Fitting a nanobody to an AbrB/MazE/SpoVT family protein

This site mixes hydrophobic helical surface with acidic side chains and exposed loop backbone, so a binder must cover nonpolar groups without stranding polar ones. It belongs to a bacterial AbrB/MazE/SpoVT family DNA-binding domain-containing protein. Every structure and outcome here comes from prediction rather than experiment.

Target: MKNEFEDDLIIVPVPPLVAVLLNLEKKKGSSLTEGEVLEARDNAVCIALPKGVCDAIAESRGYNDIDPERAWEEWVEIRSSLQAGSDS

Starting nanobody: QVQLVESGGGLVQPGGSLRLSCAASGFSIRFYGFNWYRQVPGQGLEWVTSINAVGNSDYADSVKGRFTVSRDNPKSTVSLQMNSLKPEDTGVYYCMAQFLLIPEVKHWGQGTQVTVSS

The two are predicted to dock like this:
């Protein structure tokens, strides 16, 4: 009997890529460039998990991670939504 | 412009229902949890319910079983279905969005009045 989560393994960053990028930007003290975001994505520590386990982790933490294949686009959206919060 | 706008409040008799809406604009709600608070006359702000970015919710004991929170990320809205309303539910209801990875990032709506009176 195989583990029920062995089918459809997907490679996911640990910790979530969104958390990695937020931490890098805080450490840097200024906005991340596209090159920095893509480098962080390419160097992220990843593990292989069944989809069902990935879904359960997202449910437990309360959000889904950004898509590594769209890392820059999704990061720009997140940063825009954080910066806009200072104006009505 | 970041904005949260609550709507759907009004006057209703005890036992009635209302559906509140919180419409977000100027930001993506993807990584935000949403909270409903109410200000009851003569009291401070009271937490009512929360919903996280994947749709899991929690409720204050006083509203559990009567209120249902939901979100629609494509429409950038969060809704609060309020059933079996009681006079003690009267108050100004506020929607608050909180960035889940940086909890000090918060956005507040301006509130909508709910009055439950016979």
């Amino acid at each position: 009997m195989k583990n029920e989560f062995e089918d459809d393994l997907i490679i996911v960053p640990v910790p979530p890529l969104v958390a990695v990028l937020l931490n890098l930007e805080k450490k840097k003290g200024s906005s991340l460039t596209e090159g920095e975001v893509l480098e962080a994505r390419d160097n992220a520590v990843c593990i292989a998990l069944p989809k069902g386990v990935c879904d359960a982790i997202a449910e437990s933490r309360g959000y889904n991670d950004i898509d590594p294949e769209r890392a820059w686009e999704e990061w720009v959206e997140i940063r825009s939504s954080l910066q806009a919060g200072s104006d009505s | 412009q970041v904005q949260l706008v609550e709507s759907g409040g009004g006057l209703v008799q005890p036992g009635g229902s209302l559906r509140l809406s919180c419409a977000a604009s100027g930001f993506s709600i993807r990584f935000y949890g949403f909270n409903w608070y109410r200000q009851v006359p003569g009291q401070g702000l009271e937490w009512v319910t929360s919903i996280n970015a994947v749709g899991n919710s929690d409720y204050a004991d006083s509203v559990k079983g009567r209120f249902t929170v939901s979100r629609d990320n494509p429409k950038s809205t969060v809704s609060l279905q309020m059933n079996s309303l009681k006079p003690e539910d009267t108050g100004v209801y506020y929607c608050m969005a909180q960035f889940l990875l940086i909890p000090e990032v918060k956005h507040w709506g301006q509130g909508t009045q709910v009055t439950v009176s016979s």

Numbering runs sequentially along each chain, not by an antibody scheme. Mutations are always in the nanobody, and each mutant is built from and compared with the incumbent, the best design so far.

The first mutant changes CDR3: F to T at position 99, L to Y at 101 and V to F at 105. It underperforms badly in silico, with no reliable pose. The original residues cover a hydrophobic patch including target L22, I78 and L82, which the new shapes and hydroxyls may fit poorly.

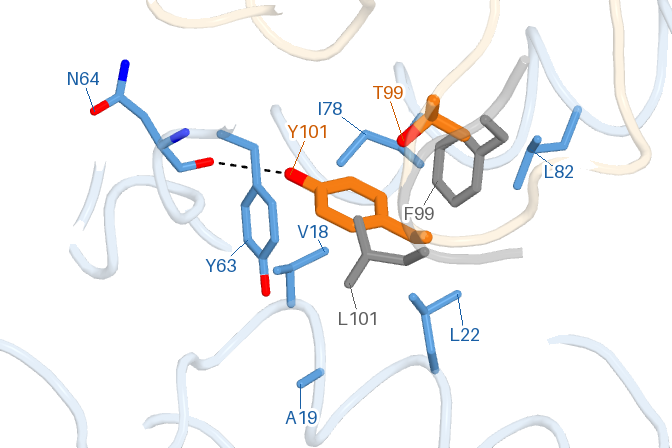
L to Y at 101 and F to T at 99 near target L22, Y63 and L82, with old side chains gray, new ones orange and target residues blue. Here and below, any dashes link polar atoms that lie close in one sampled model; only those that persist from model to model count as bonds in the text.

In CDR1, F to L at both 27 and 31 leaves the design level in silico. L27 still meets target S81, while L31 keeps target Y63 and I78 but loses V18 and I66. A smaller hydrophobe seems tolerable, and the starting design stays.

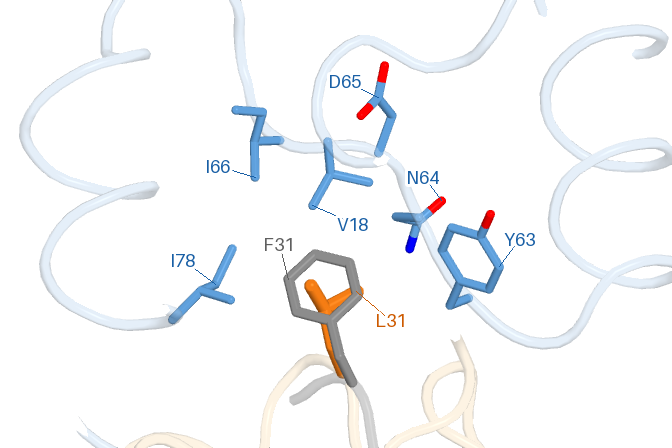
F to L at 31, beside target V18, Y63, I66 and I78.

Next come R to N at position 30, F to Y at 31 and Y to W at 32. The mutant underperforms in silico. Y31 gains a hydrogen bond to target E74, but N30 gives up the salt bridge to that glutamate, and W32 loses the hydrogen bond to target S81. Either loss could matter.

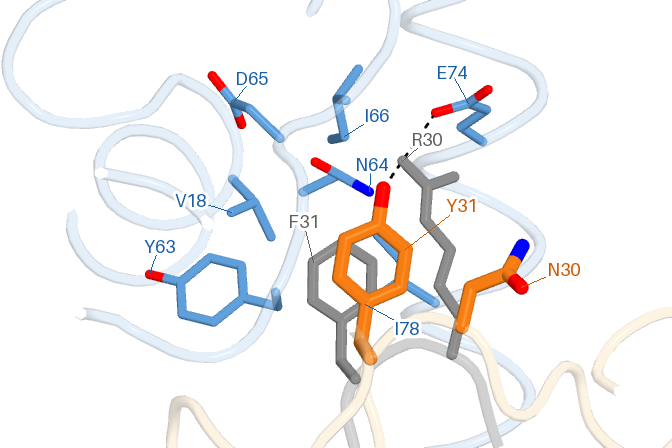
F to Y at 31 and R to N at 30, with target D65, E74 and I78.

In CDR2, A to G at position 53 and V to K at 54 make no real difference in silico. Both retain backbone hydrogen bonds to target G62. K54 adds a hydrogen bond to target N64, while G53 loses Y63, perhaps an even trade. The incumbent stands.

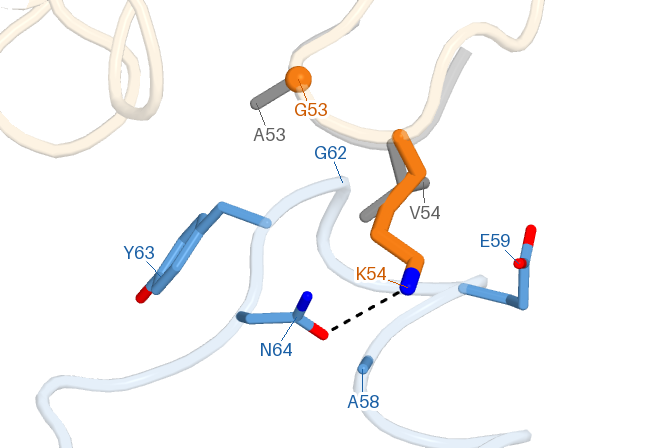
V to K at 54 and A to G at 53, along target E59, G62 and N64.

With Y to V at position 32, V to S at 54 and L to D at 100, the design underperforms severely in silico. No dependable pose emerges. Removing the tyrosine, shrinking 54 and putting a carboxylate near an acidic target are all possible causes.

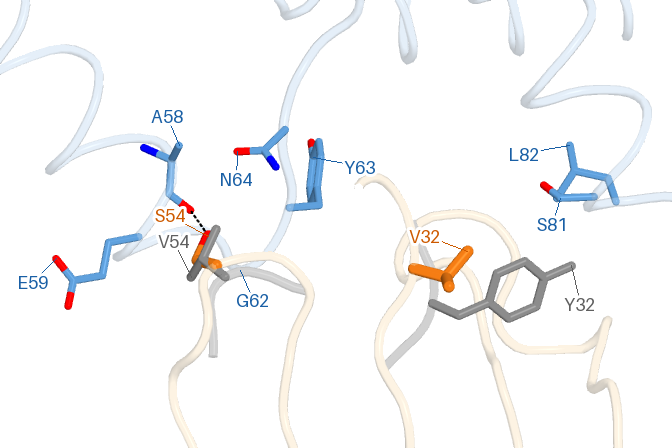
V to S at 54 and Y to V at 32, with target G62 and S81.

Pairing F to V at position 27 with V to Y at 54 outperforms the incumbent in silico. V27 still touches target S81. Y54 keeps the backbone bond to target G62 and exchanges Y63 for A58 and N64. The ring may cover this helix end well, though lysine reached those residues too. Both mutations carry forward.

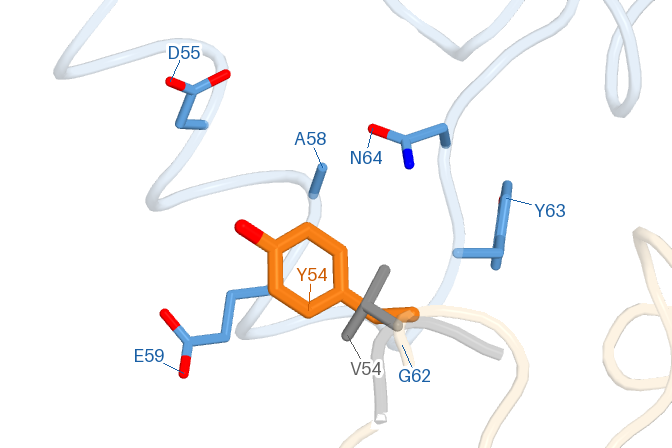
V to Y at 54, beside target A58, E59, G62 and N64.

F to D at position 31 and Y to N at 54 together underperform heavily in silico, yielding no trustworthy pose. Two rings disappear, and aspartate is probably ill suited to the space among target V18, I66 and I78.

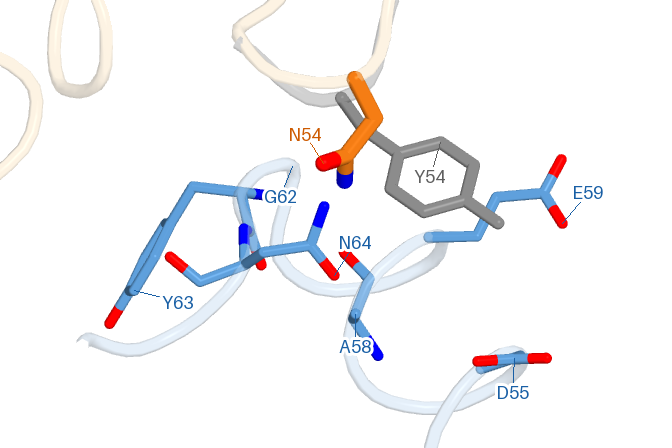
Y to N at 54, laid onto the incumbent's pose near target E59 and G62.

The next mutant takes S to T at position 28 and Y to F at 32, and underperforms by a wide margin in silico. T28 gains contact with target E77 and a backbone hydrogen bond to S81. F32 still touches S81 but cannot replace the tyrosine's hydrogen bond. These small shifts hardly explain so large a drop.

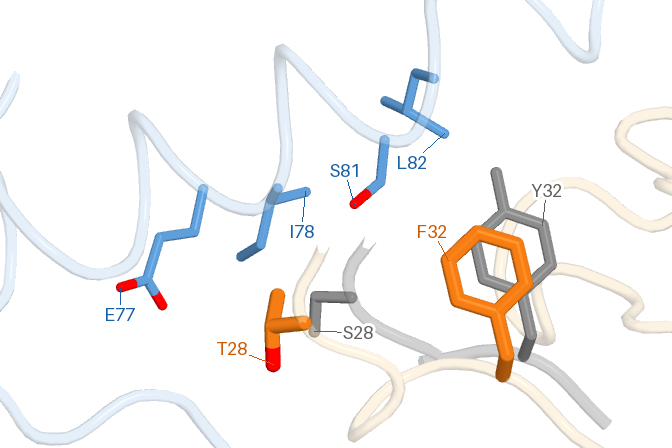
S to T at 28 and Y to F at 32, near target E77 and S81.

Changing S to G at position 28, R to D at 30 and L to F at 101 gives a design that greatly underperforms in silico. Its pose is uncertain. D30 would presumably repel target E74, and F101 may crowd the space by target V18, A19 and L22.

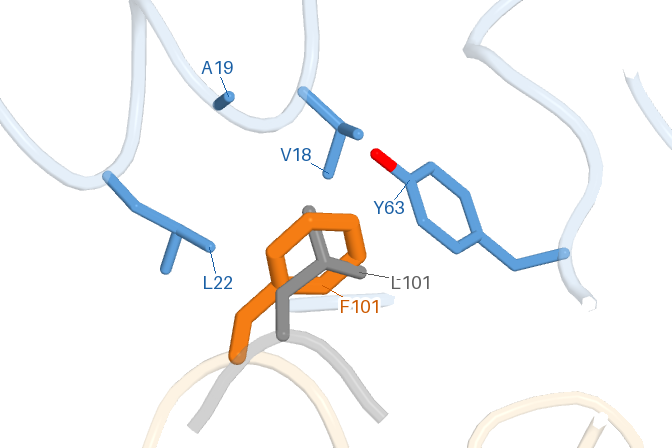
L to F at 101, among target V18, A19, L22 and Y63.

Y to L at position 54 comes with L to T at 101. In silico, the pair underperforms sharply. L54 keeps packing but loses the backbone bond to target G62. T101 leaves the hydrophobic patch and only grazes target R61, suggesting that it is too short and polar.

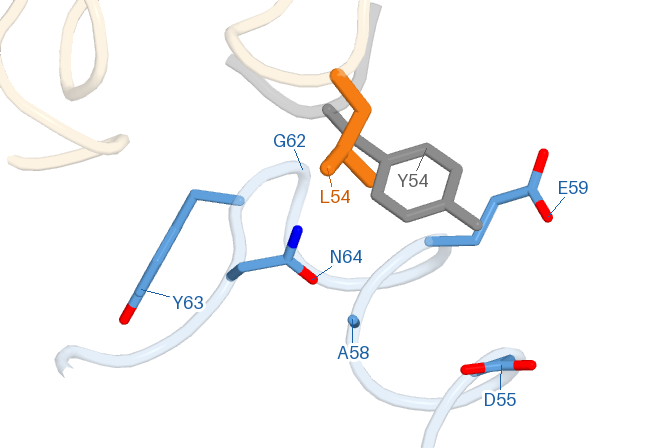
Y to L at 54, against target A58, E59, G62 and Y63.

S to N at position 28, A to H at 53 and F to Y at 99 underperform drastically in silico, without a credible pose. Histidine may crowd the backbone pairing with target G62, and tyrosine could bury a hydroxyl among target L22, I78 and L82.

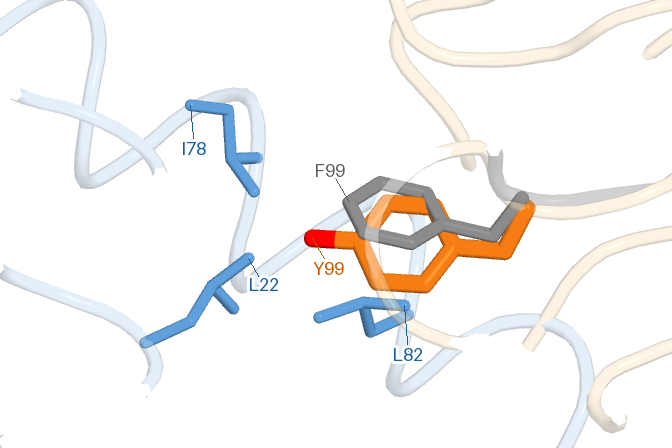
F to Y at 99, laid onto the incumbent's pose beside target L22, I78 and L82.

Now take R to K at position 30 and L to I at 101. The mutant underperforms markedly in silico, and the pose shifts. K30 preserves the salt bridge to target E74, but I101 loses target A19 and L22, and binder F31 slips off target V18 and Y63. Isoleucine's earlier branching may spoil the fit.

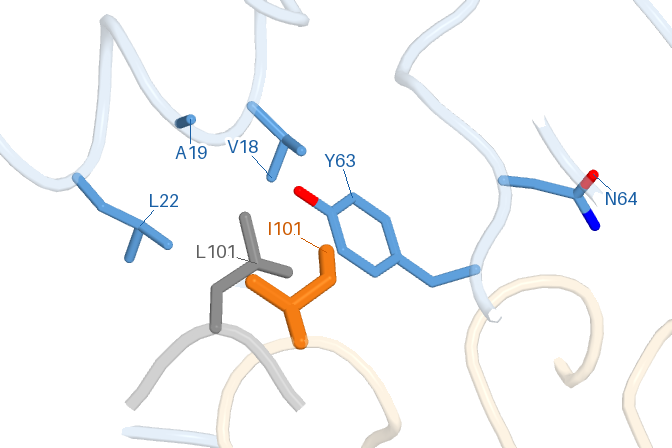
L to I at 101, with target V18, A19, L22 and Y63.

Combining F to Y at position 31 with L to I at 100 outperforms the incumbent in silico. Y31 trades some hydrophobic packing for a hydrogen bond to target E74, and I100 stays against target Y63. Binder R30 loses its bond to the target's D65 backbone and nears positive R70, but bridges both E74 and E77. Both mutations are kept. Y31 appeared in an earlier loser, so context seems to matter.

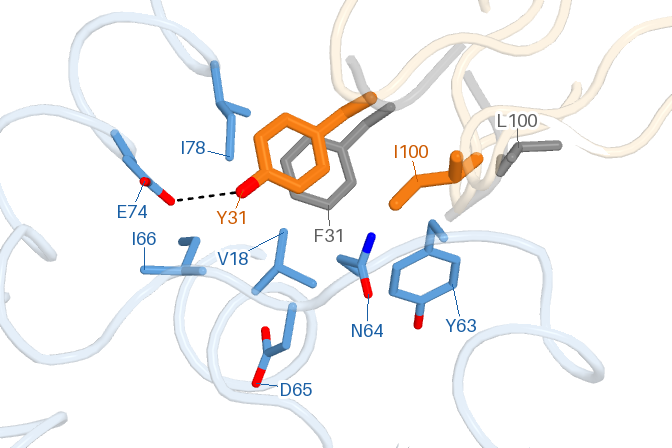
F to Y at 31 and L to I at 100, with target Y63, E74 and I78.

Y to Q at position 54 plus L to W at 101 falls far behind, underperforming in silico. No convincing pose forms. Tryptophan may overfill the leucine's place by target A19 and L22, while glutamine removes the ring over target E59 and G62.

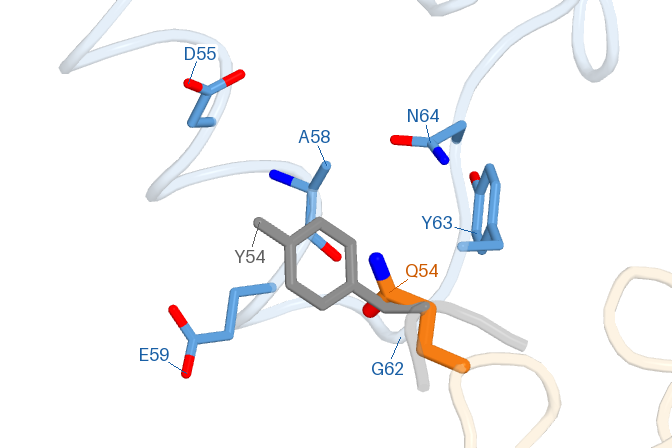
Y to Q at 54, near target A58, E59, G62 and N64.

Then come S to Y at position 28, R to K at 30 and Y back to F at 31. This mutant outperforms the incumbent in silico and replaces it. Where serine barely reached, Y28 lies against target E74, E77 and I78 and hydrogen bonds to E74. F31 regains target V18 and I66. K30 bridges E74 and bonds to the D65 backbone, without the close approach to R70. Plausibly, moving the hydroxyl to 28 allows both polar and hydrophobic contacts. Lysine's presence here also points to I101 as the earlier liability.

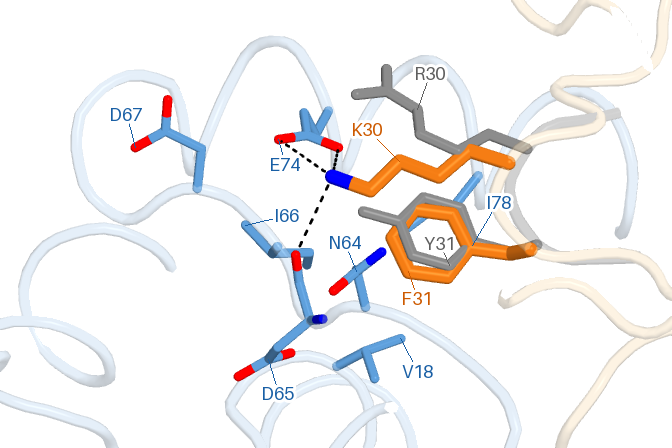
Y to F at 31 and R to K at 30, with target V18, D65, I66 and E74.

G to V at position 26 and H to Y at 107 underperform steeply in silico. V26 merely brushes target E77, much as glycine brushed S81, and Y107 swaps packing on target G85 for a hydrogen bond to S81. The contacts offer little explanation, though valine might strain CDR1.

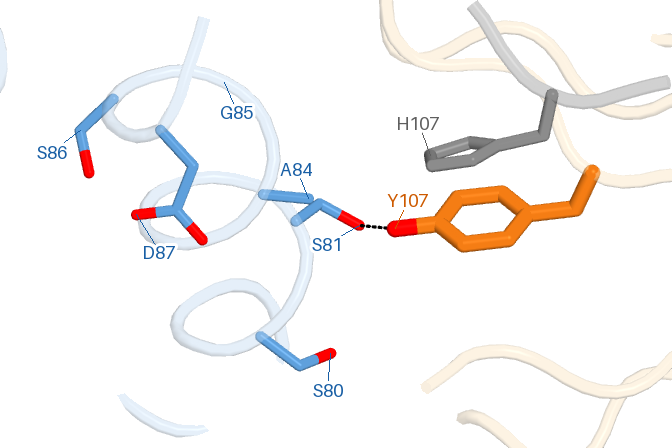
H to Y at 107, near target S81, A84 and G85.

The best design carries V27, Y28, K30, Y54 and I100. It far outperforms the start in silico, with a confidently predicted interface.

Final nanobody: QVQLVESGGGLVQPGGSLRLSCAASGVYIKFYGFNWYRQVPGQGLEWVTSINAYGNSDYADSVKGRFTVSRDNPKSTVSLQMNSLKPEDTGVYYCMAQFILIPEVKHWGQGTQVTVSS

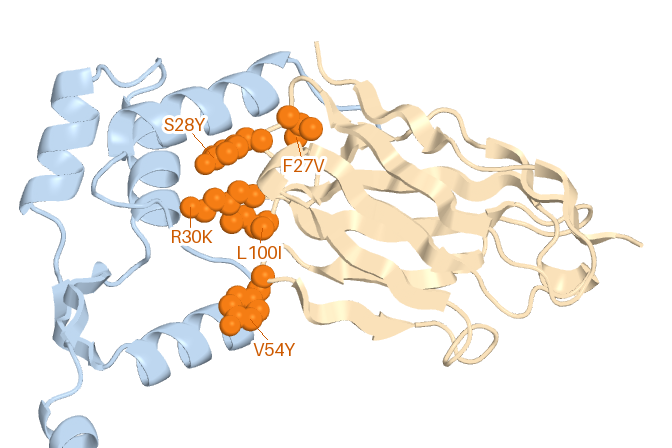
The final complex, with the target pale blue, the binder pale orange and side chains differing from the start as orange spheres.

The predictions favor a hydrophobic center, with binder F31, F99, L101 and V105 covering target V18, A19, L22, I78 and L82. Around it they favor a positive residue at 30 for target E74, tyrosine at 28 along the same helix, and tyrosine at 32 for target S81. CDR2 does best with a small residue at 53 and tyrosine at 54, both pairing with the target's G62 backbone. They disfavor acids at 30, 31 or 100, hydroxyls at 99 and any tested replacement for L101. Since mutations always came in groups, each preference remains an inference.